# Fitting a nanobody to a bacterial DNA methyltransferase

A surface that mixes small hydrophobic side chains with acidic groups and exposed backbone poses a chemical problem: a binder must cover the nonpolar parts without stranding polar groups away from water. Such a site, formed by helices and loops of a bacterial methylated-DNA–[protein]-cysteine S-methyltransferase, was the target here. All structures and binding effects were computed, and however reasonable they seem, none was measured.

Target sequence: MTDFSEEVYATVQRIPRGRIINYGGVAALVGNPRAARGVGYALSHLPSGTDVPWWRVVNRRGGISTSRFTGTAQTQRAILESEGVEFDDLGHASFERFGWDPYAA

Starting nanobody: QVQLVESGGGLVQAGGSLRLSCAASGITSRASVMAWYRQDPGKQRALVARITVLGFTRYDDSVKGRFTISRDNAKNTVHLQMNSLKPEDTAVYYCNAQFYRIDRDYWGQGTQVTVSS

Residues are numbered sequentially along each chain, not by an antibody scheme. Initially, the nanobody's CDR1 and CDR2 lay along the target's Gly25–Pro33 and Asp101–Ala104 stretches, while CDR3 reached target Glu7, Leu29 and Val30. Each mutant was built from, and compared with, the best design so far, called the incumbent.

## 1. Lysine at position 101

With lysine in place of the nanobody's Arg101, the mutant was predicted to bind about as well as the starting design, which remained the incumbent. The CDR3 arginine had formed a salt bridge with target Glu7. Lysine kept the positive charge, but the model could not place this mutant reliably, leaving the fate of the bridge unknown.

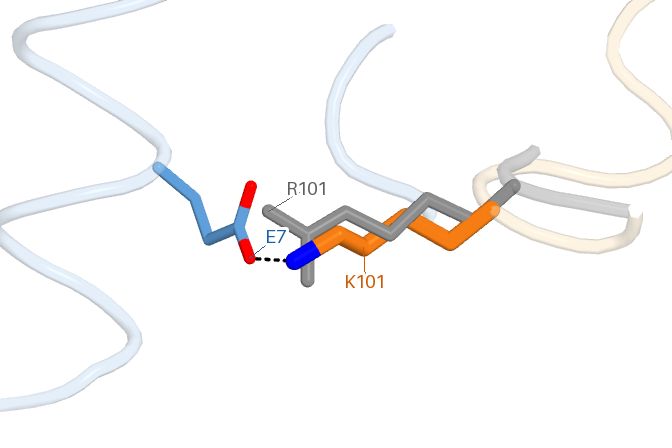
Lysine (orange) in place of nanobody Arg101 (gray), with target Glu7 (blue). Throughout, dashed lines are the polar contacts of just the one model drawn; only those that persist from model to model count as bonds in the text.

## 2. Glutamine at position 100

Glutamine in place of Tyr100 in CDR3 was predicted to impair binding and was dropped. The tyrosine had rested against target Glu7, Leu29 and Val30. No dependable structure emerged, but a flexible amide would plausibly cover the leucine and valine less well than an aromatic ring.

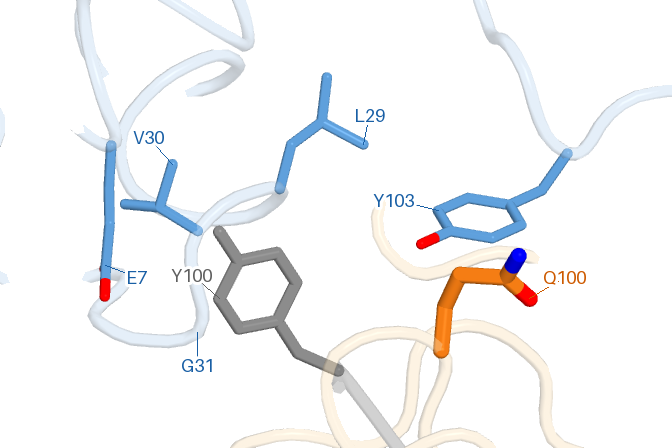
Glutamine in place of Tyr100, overlaid on the incumbent's pose near target Glu7, Leu29 and Val30.

## 3. Glutamate at position 56

The mutant with glutamate in place of Phe56 was less likely to bind, by the model, and was set aside. This CDR2 ring had lain against target Asp101 and Ala104. Although the new arrangement was uncertain, repulsion between the glutamate and the target's aspartate offered a reasonable explanation.

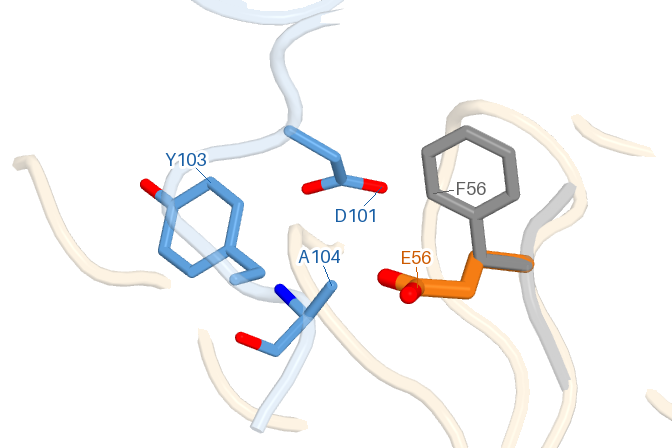
Glutamate in place of Phe56, overlaid on the incumbent's pose near target Asp101 and Ala104.

## 4. Valine at position 29 and tryptophan at position 100

Valine in place of Ser29, together with tryptophan in place of Tyr100, was predicted to diminish binding, so neither was kept. The CDR1 serine had touched target Gly31, and the tyrosine had covered target Glu7, Leu29 and Val30. Both replacements added bulk that may have fitted poorly, but the complex was unresolved and neither mutation could be singled out.

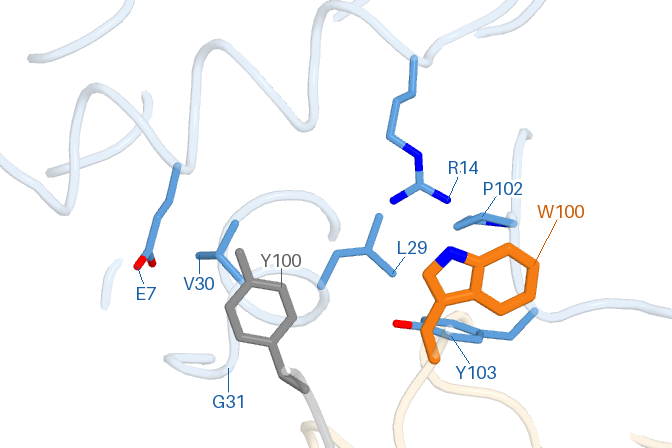
Tryptophan in place of Tyr100, overlaid on the incumbent's pose near target Glu7, Leu29, Val30 and Tyr103.

## 5. Glutamine at position 32

Glutamine in place of Ser32 left predicted binding essentially unchanged, and the incumbent stood. The CDR1 serine had both touched and hydrogen-bonded to target Tyr103. The longer glutamine still touched that tyrosine, but also reached target Leu29 and bonded instead to the backbone of target Ala28. One polar contact apparently compensated for the other.

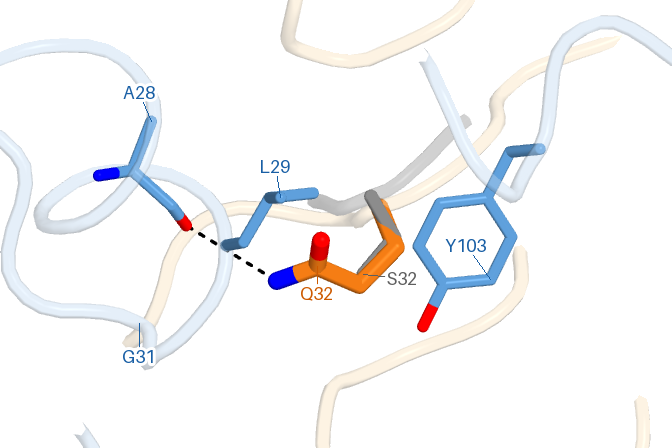
Glutamine in place of Ser32, with target Ala28, Leu29 and Tyr103.

## 6. Isoleucine at position 30

Isoleucine in place of Arg30 was predicted to boost binding greatly, and this mutant became the incumbent. Both side chains met target Pro33 from CDR1, but with isoleucine the main chain also hydrogen-bonded to the backbone of target Gly31. Elsewhere, nanobody Tyr100 gained a hydrogen bond to target Glu7, while nanobody Phe56 lost contact with target Asp101. A compact hydrocarbon probably suited the proline ring better than a long, charged chain and helped the loop settle against the target.

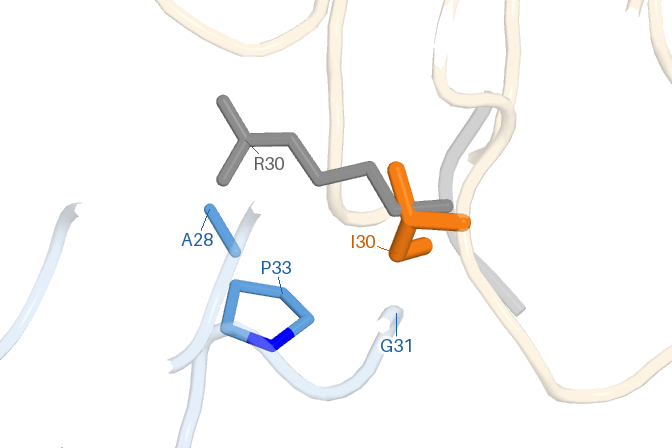
Isoleucine in place of Arg30, with target Ala28, Gly31 and Pro33.

## 7. Leucine at position 28

The model rated the mutant with leucine in place of Thr28 about as likely to bind as the incumbent, and it was not adopted. The CDR1 threonine had only grazed target Gly31, and leucine found no lasting partner. Extra hydrophobic surface seemingly offered little at the rim of the interface.

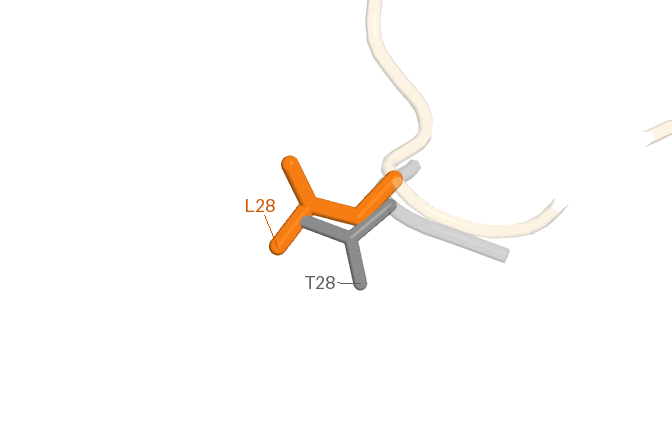
Leucine in place of Thr28, with no target residue near enough to be drawn.

## 8. Aspartate at position 32 and valine at position 100

Carrying aspartate in place of Ser32 and valine in place of Tyr100, this mutant was predicted to bind far worse and was discarded. The serine had hydrogen-bonded to target Tyr103; the nanobody's tyrosine had bonded to target Glu7 and leaned on target Val30. The model gave no trustworthy complex. Valine lacked the tyrosine's reach and hydroxyl, while aspartate brought a charge that is costly to bury, so either or both could have been responsible.

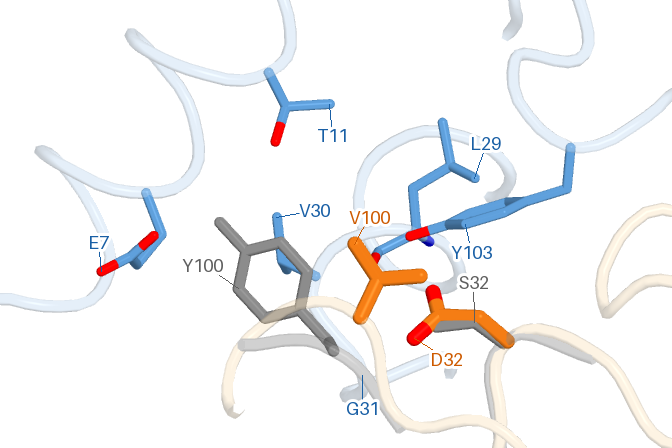
Aspartate in place of Ser32 and valine in place of Tyr100, overlaid on the incumbent's pose near target Glu7, Val30 and Tyr103.

## 9. Leucine at position 33

Leucine in place of Val33 was predicted to impair binding severely, and valine stayed. This CDR1 residue had sat against target Tyr103, whereas the mutant could not be positioned with confidence. Since both side chains are hydrophobic, shape was the likelier cause: valine branches right beside the backbone, while leucine carries its fork farther out.

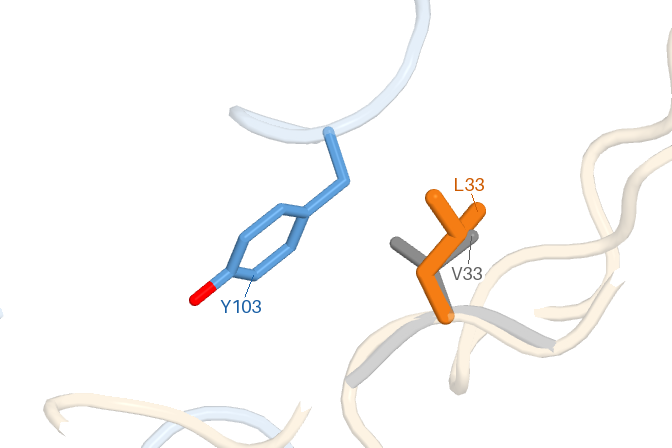
Leucine in place of Val33, overlaid on the incumbent's pose beside target Tyr103.

## 10. Asparagine at position 58

With asparagine in place of Arg58, the nanobody was predicted to bind better, and it became the incumbent, retaining Ile30. The CDR2 arginine had hydrogen-bonded to the backbone of target Ala105, which asparagine merely brushed. The contacts did not explain the gain, though they suggested that this bond was dispensable.

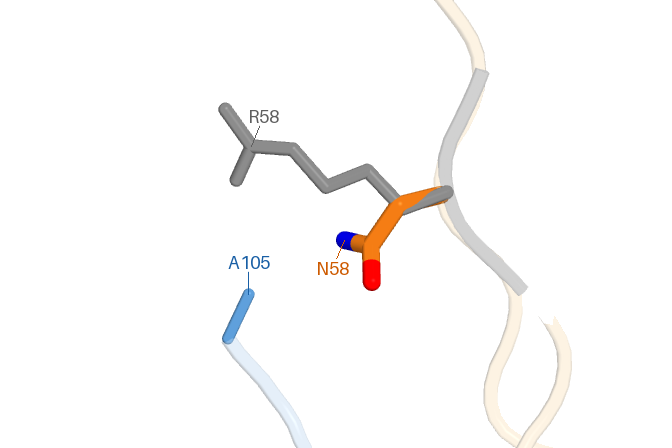
Asparagine in place of Arg58, with target Ala105.

## 11. Methionine at position 50

Methionine in place of Arg50 made the nanobody much less likely to bind, by the model, and was rejected. From CDR2, the arginine had hydrogen-bonded to the backbone of target Tyr103. The mutant's placement was unreliable, but methionine, though also long and flexible, has no side-chain donor. That suggested a need for polar chemistry here, beyond simply filling space.

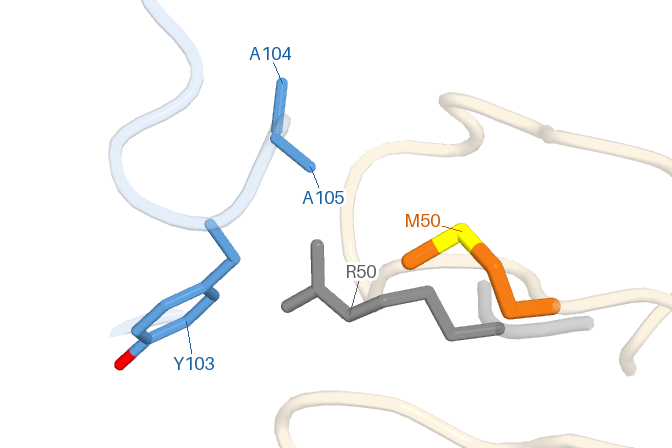
Methionine in place of Arg50, with target Tyr103, Ala104 and Ala105.

## 12. Tyrosine at position 54

A large loss of binding was predicted for tyrosine in place of Leu54, so the incumbent held. The CDR2 leucine had nestled among target Gly25, Leu29 and Asp101, bridging a helix and a loop. No convincing binding mode was found for the mutant; the long, rigid ring may have been a poor fit for that space.

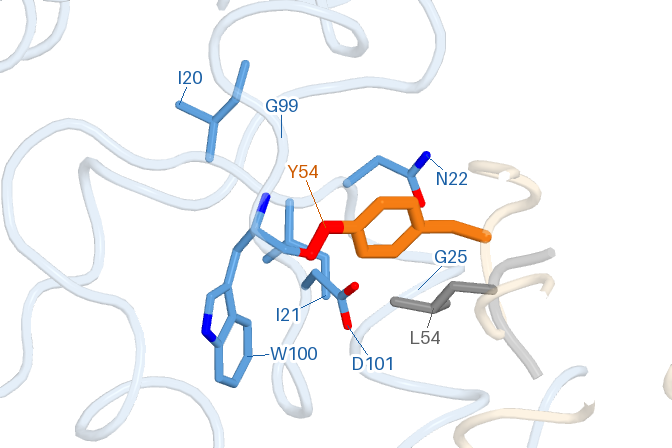
Tyrosine in place of Leu54, with target Ile21, Gly25, Trp100 and Asp101.

## 13. Aspartate at position 54

Aspartate in place of Leu54 was predicted to diminish binding sharply and was not retained. Its geometry was also uncertain. Aspartate branches much as leucine does, but it would withdraw nonpolar cover from target Gly25 and Leu29 and bring a negative charge near target Asp101. Together, the tyrosine and aspartate mutants implied that both size and hydrophobicity mattered here.

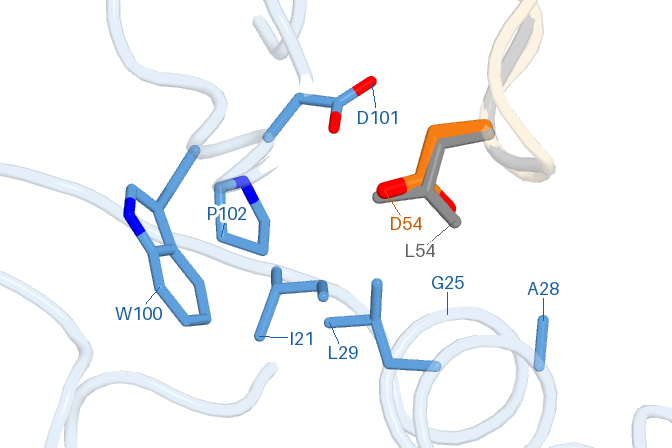
Aspartate in place of Leu54, overlaid on the incumbent's pose near target Gly25, Leu29 and Asp101.

## 14. Serine at position 56 and lysine at position 101

Serine in place of Phe56, combined with lysine in place of Arg101, was predicted to improve binding, and both entered the incumbent alongside Ile30 and Asn58. Whereas the phenylalanine had touched target Ala104, serine hydrogen-bonded to target Asp101. Lysine lay against target Val30, without the arginine's salt bridge to target Glu7.

Contacts with target Tyr103 also shifted: nanobody Val53 and Tyr100 moved against it, Val33 drew back, and Ser32 lost its hydrogen bond. Nanobody Ile30 lost its backbone bond to target Gly31 as well. A neutral hydroxyl plausibly suited the target's aspartate better than the glutamate tried earlier. Lysine alone had made little difference, but in a different background, so the gain could not be assigned to serine alone.

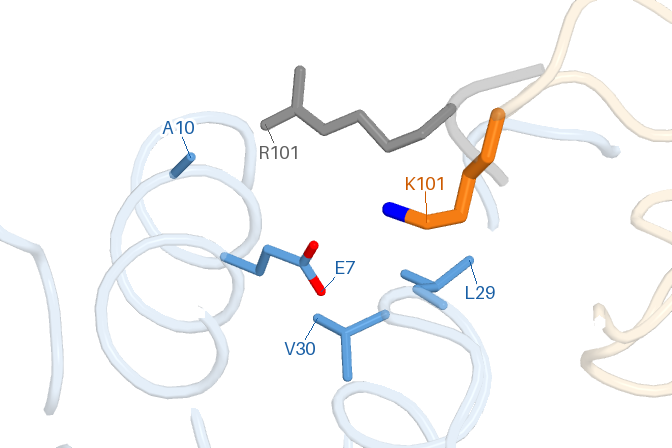
Lysine in place of nanobody Arg101, with target Glu7, Leu29 and Val30.

## 15. Glycine at position 103

Glycine in place of the nanobody's Asp103 had no appreciable effect on predicted binding and was not carried forward. Neither residue made a persistent contact with the target from this CDR3 position, which probably explained why the charge could be removed so cheaply.

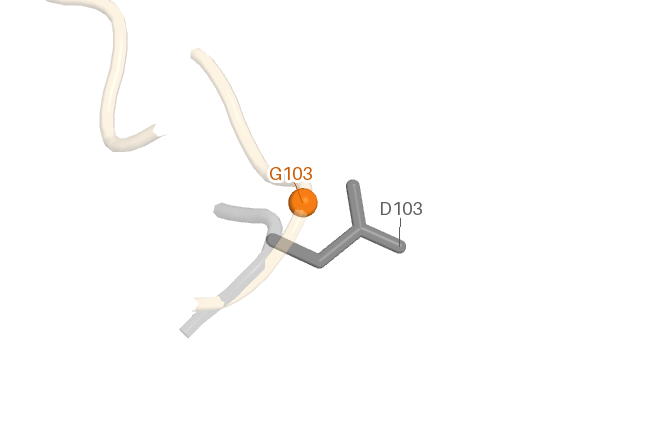
Glycine in place of nanobody Asp103, with no target residue within drawing range.

## 16. Leucine at positions 32 and 53

The mutant bearing leucine in place of both Ser32 and Val53 was predicted to bind much worse, leaving the incumbent intact. Nanobody Leu32 still touched target Tyr103. In CDR2, Leu53 kept the valine's contact with target Ala28 but lost that with Tyr103. Nanobody Tyr100 also left this target tyrosine, regaining target Val30 and its hydrogen bond to Glu7, while nanobody Val33 returned to the ring. The added bulk may have disturbed the fit around target Tyr103, but the contacts explained neither the size of the loss nor which mutation caused it.

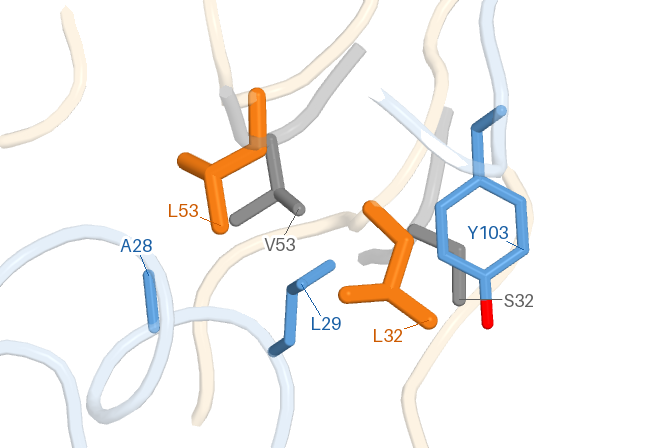
Leucines in place of Ser32 and Val53, with target Ala28, Leu29 and Tyr103.

## 17. Isoleucine at position 33

With isoleucine in place of Val33, predicted binding stayed about level, and the incumbent was kept. Isoleucine pressed against target Tyr103, which valine by then only skimmed. Nanobody Ser32 recovered its hydrogen bond to that tyrosine, and nanobody Ser29 and Ile30 renewed their contacts with target Gly31. However, nanobody Val53 and Tyr100 lost hold of target Tyr103, so the changes may have cancelled. Isoleucine shares valine's branch beside the backbone, perhaps explaining why it was tolerated where leucine, in an earlier background, was not.

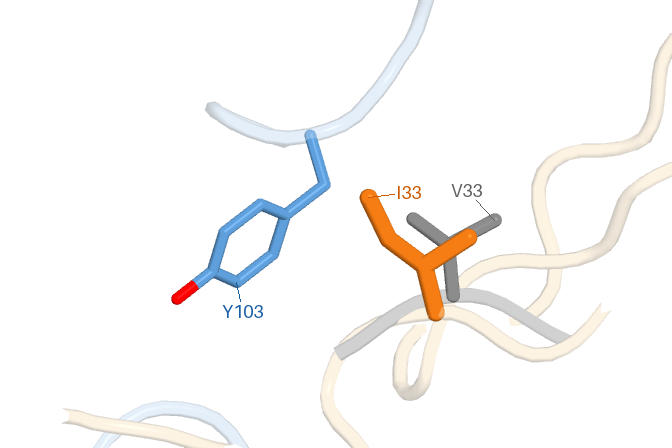
Isoleucine in place of Val33, beside target Tyr103.

## The final design and the target's preferences

The best design was mutant 14, with isoleucine in place of Arg30, serine in place of Phe56, asparagine in place of Arg58 and lysine in place of Arg101. It was predicted to bind far better than the starting nanobody, through a confidently modelled interface.

Final nanobody: QVQLVESGGGLVQAGGSLRLSCAASGITSIASVMAWYRQDPGKQRALVARITVLGSTNYDDSVKGRFTISRDNAKNTVHLQMNSLKPEDTAVYYCNAQFYKIDRDYWGQGTQVTVSS

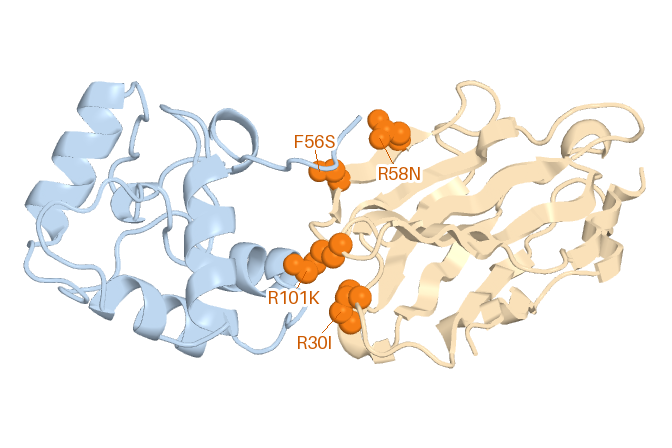
The whole final complex, with the target pale blue, the nanobody pale orange and the side chains that differ from the start as orange spheres.

The predictions favored an interface centered on target Tyr103 and Asp101. Nanobody Ser32, Thr52, Val53 and Tyr100 surrounded the tyrosine, and Arg50 supplied a donor to its backbone. The aspartate took hydrogen bonds from the small hydroxyl side chains of nanobody Thr52, which was never varied, and Ser56. Around this center, the model preferred aliphatic residues of moderate size: isoleucine at nanobody position 30 against target Pro33, and leucine at 54 against target Gly25 and Leu29.

Nanobody position 33 accepted valine or isoleucine, 32 accepted serine or glutamine, and 58 did better with asparagine than arginine. Tyrosine remained the best choice tried at 100, while lysine served at 101 without a salt bridge. Mutations at 28 and 103 mattered little.

The predictions argued against acidic side chains at nanobody positions 54 and 56, near target Asp101, and against tyrosine at 54, methionine at 50, leucine at 33, glutamine at 100 and paired leucines at 32 and 53. Overall, they favored closely fitting hydrocarbons over the target's nonpolar patches and well-placed hydrogen-bond donors along its Asp101–Tyr103 loop.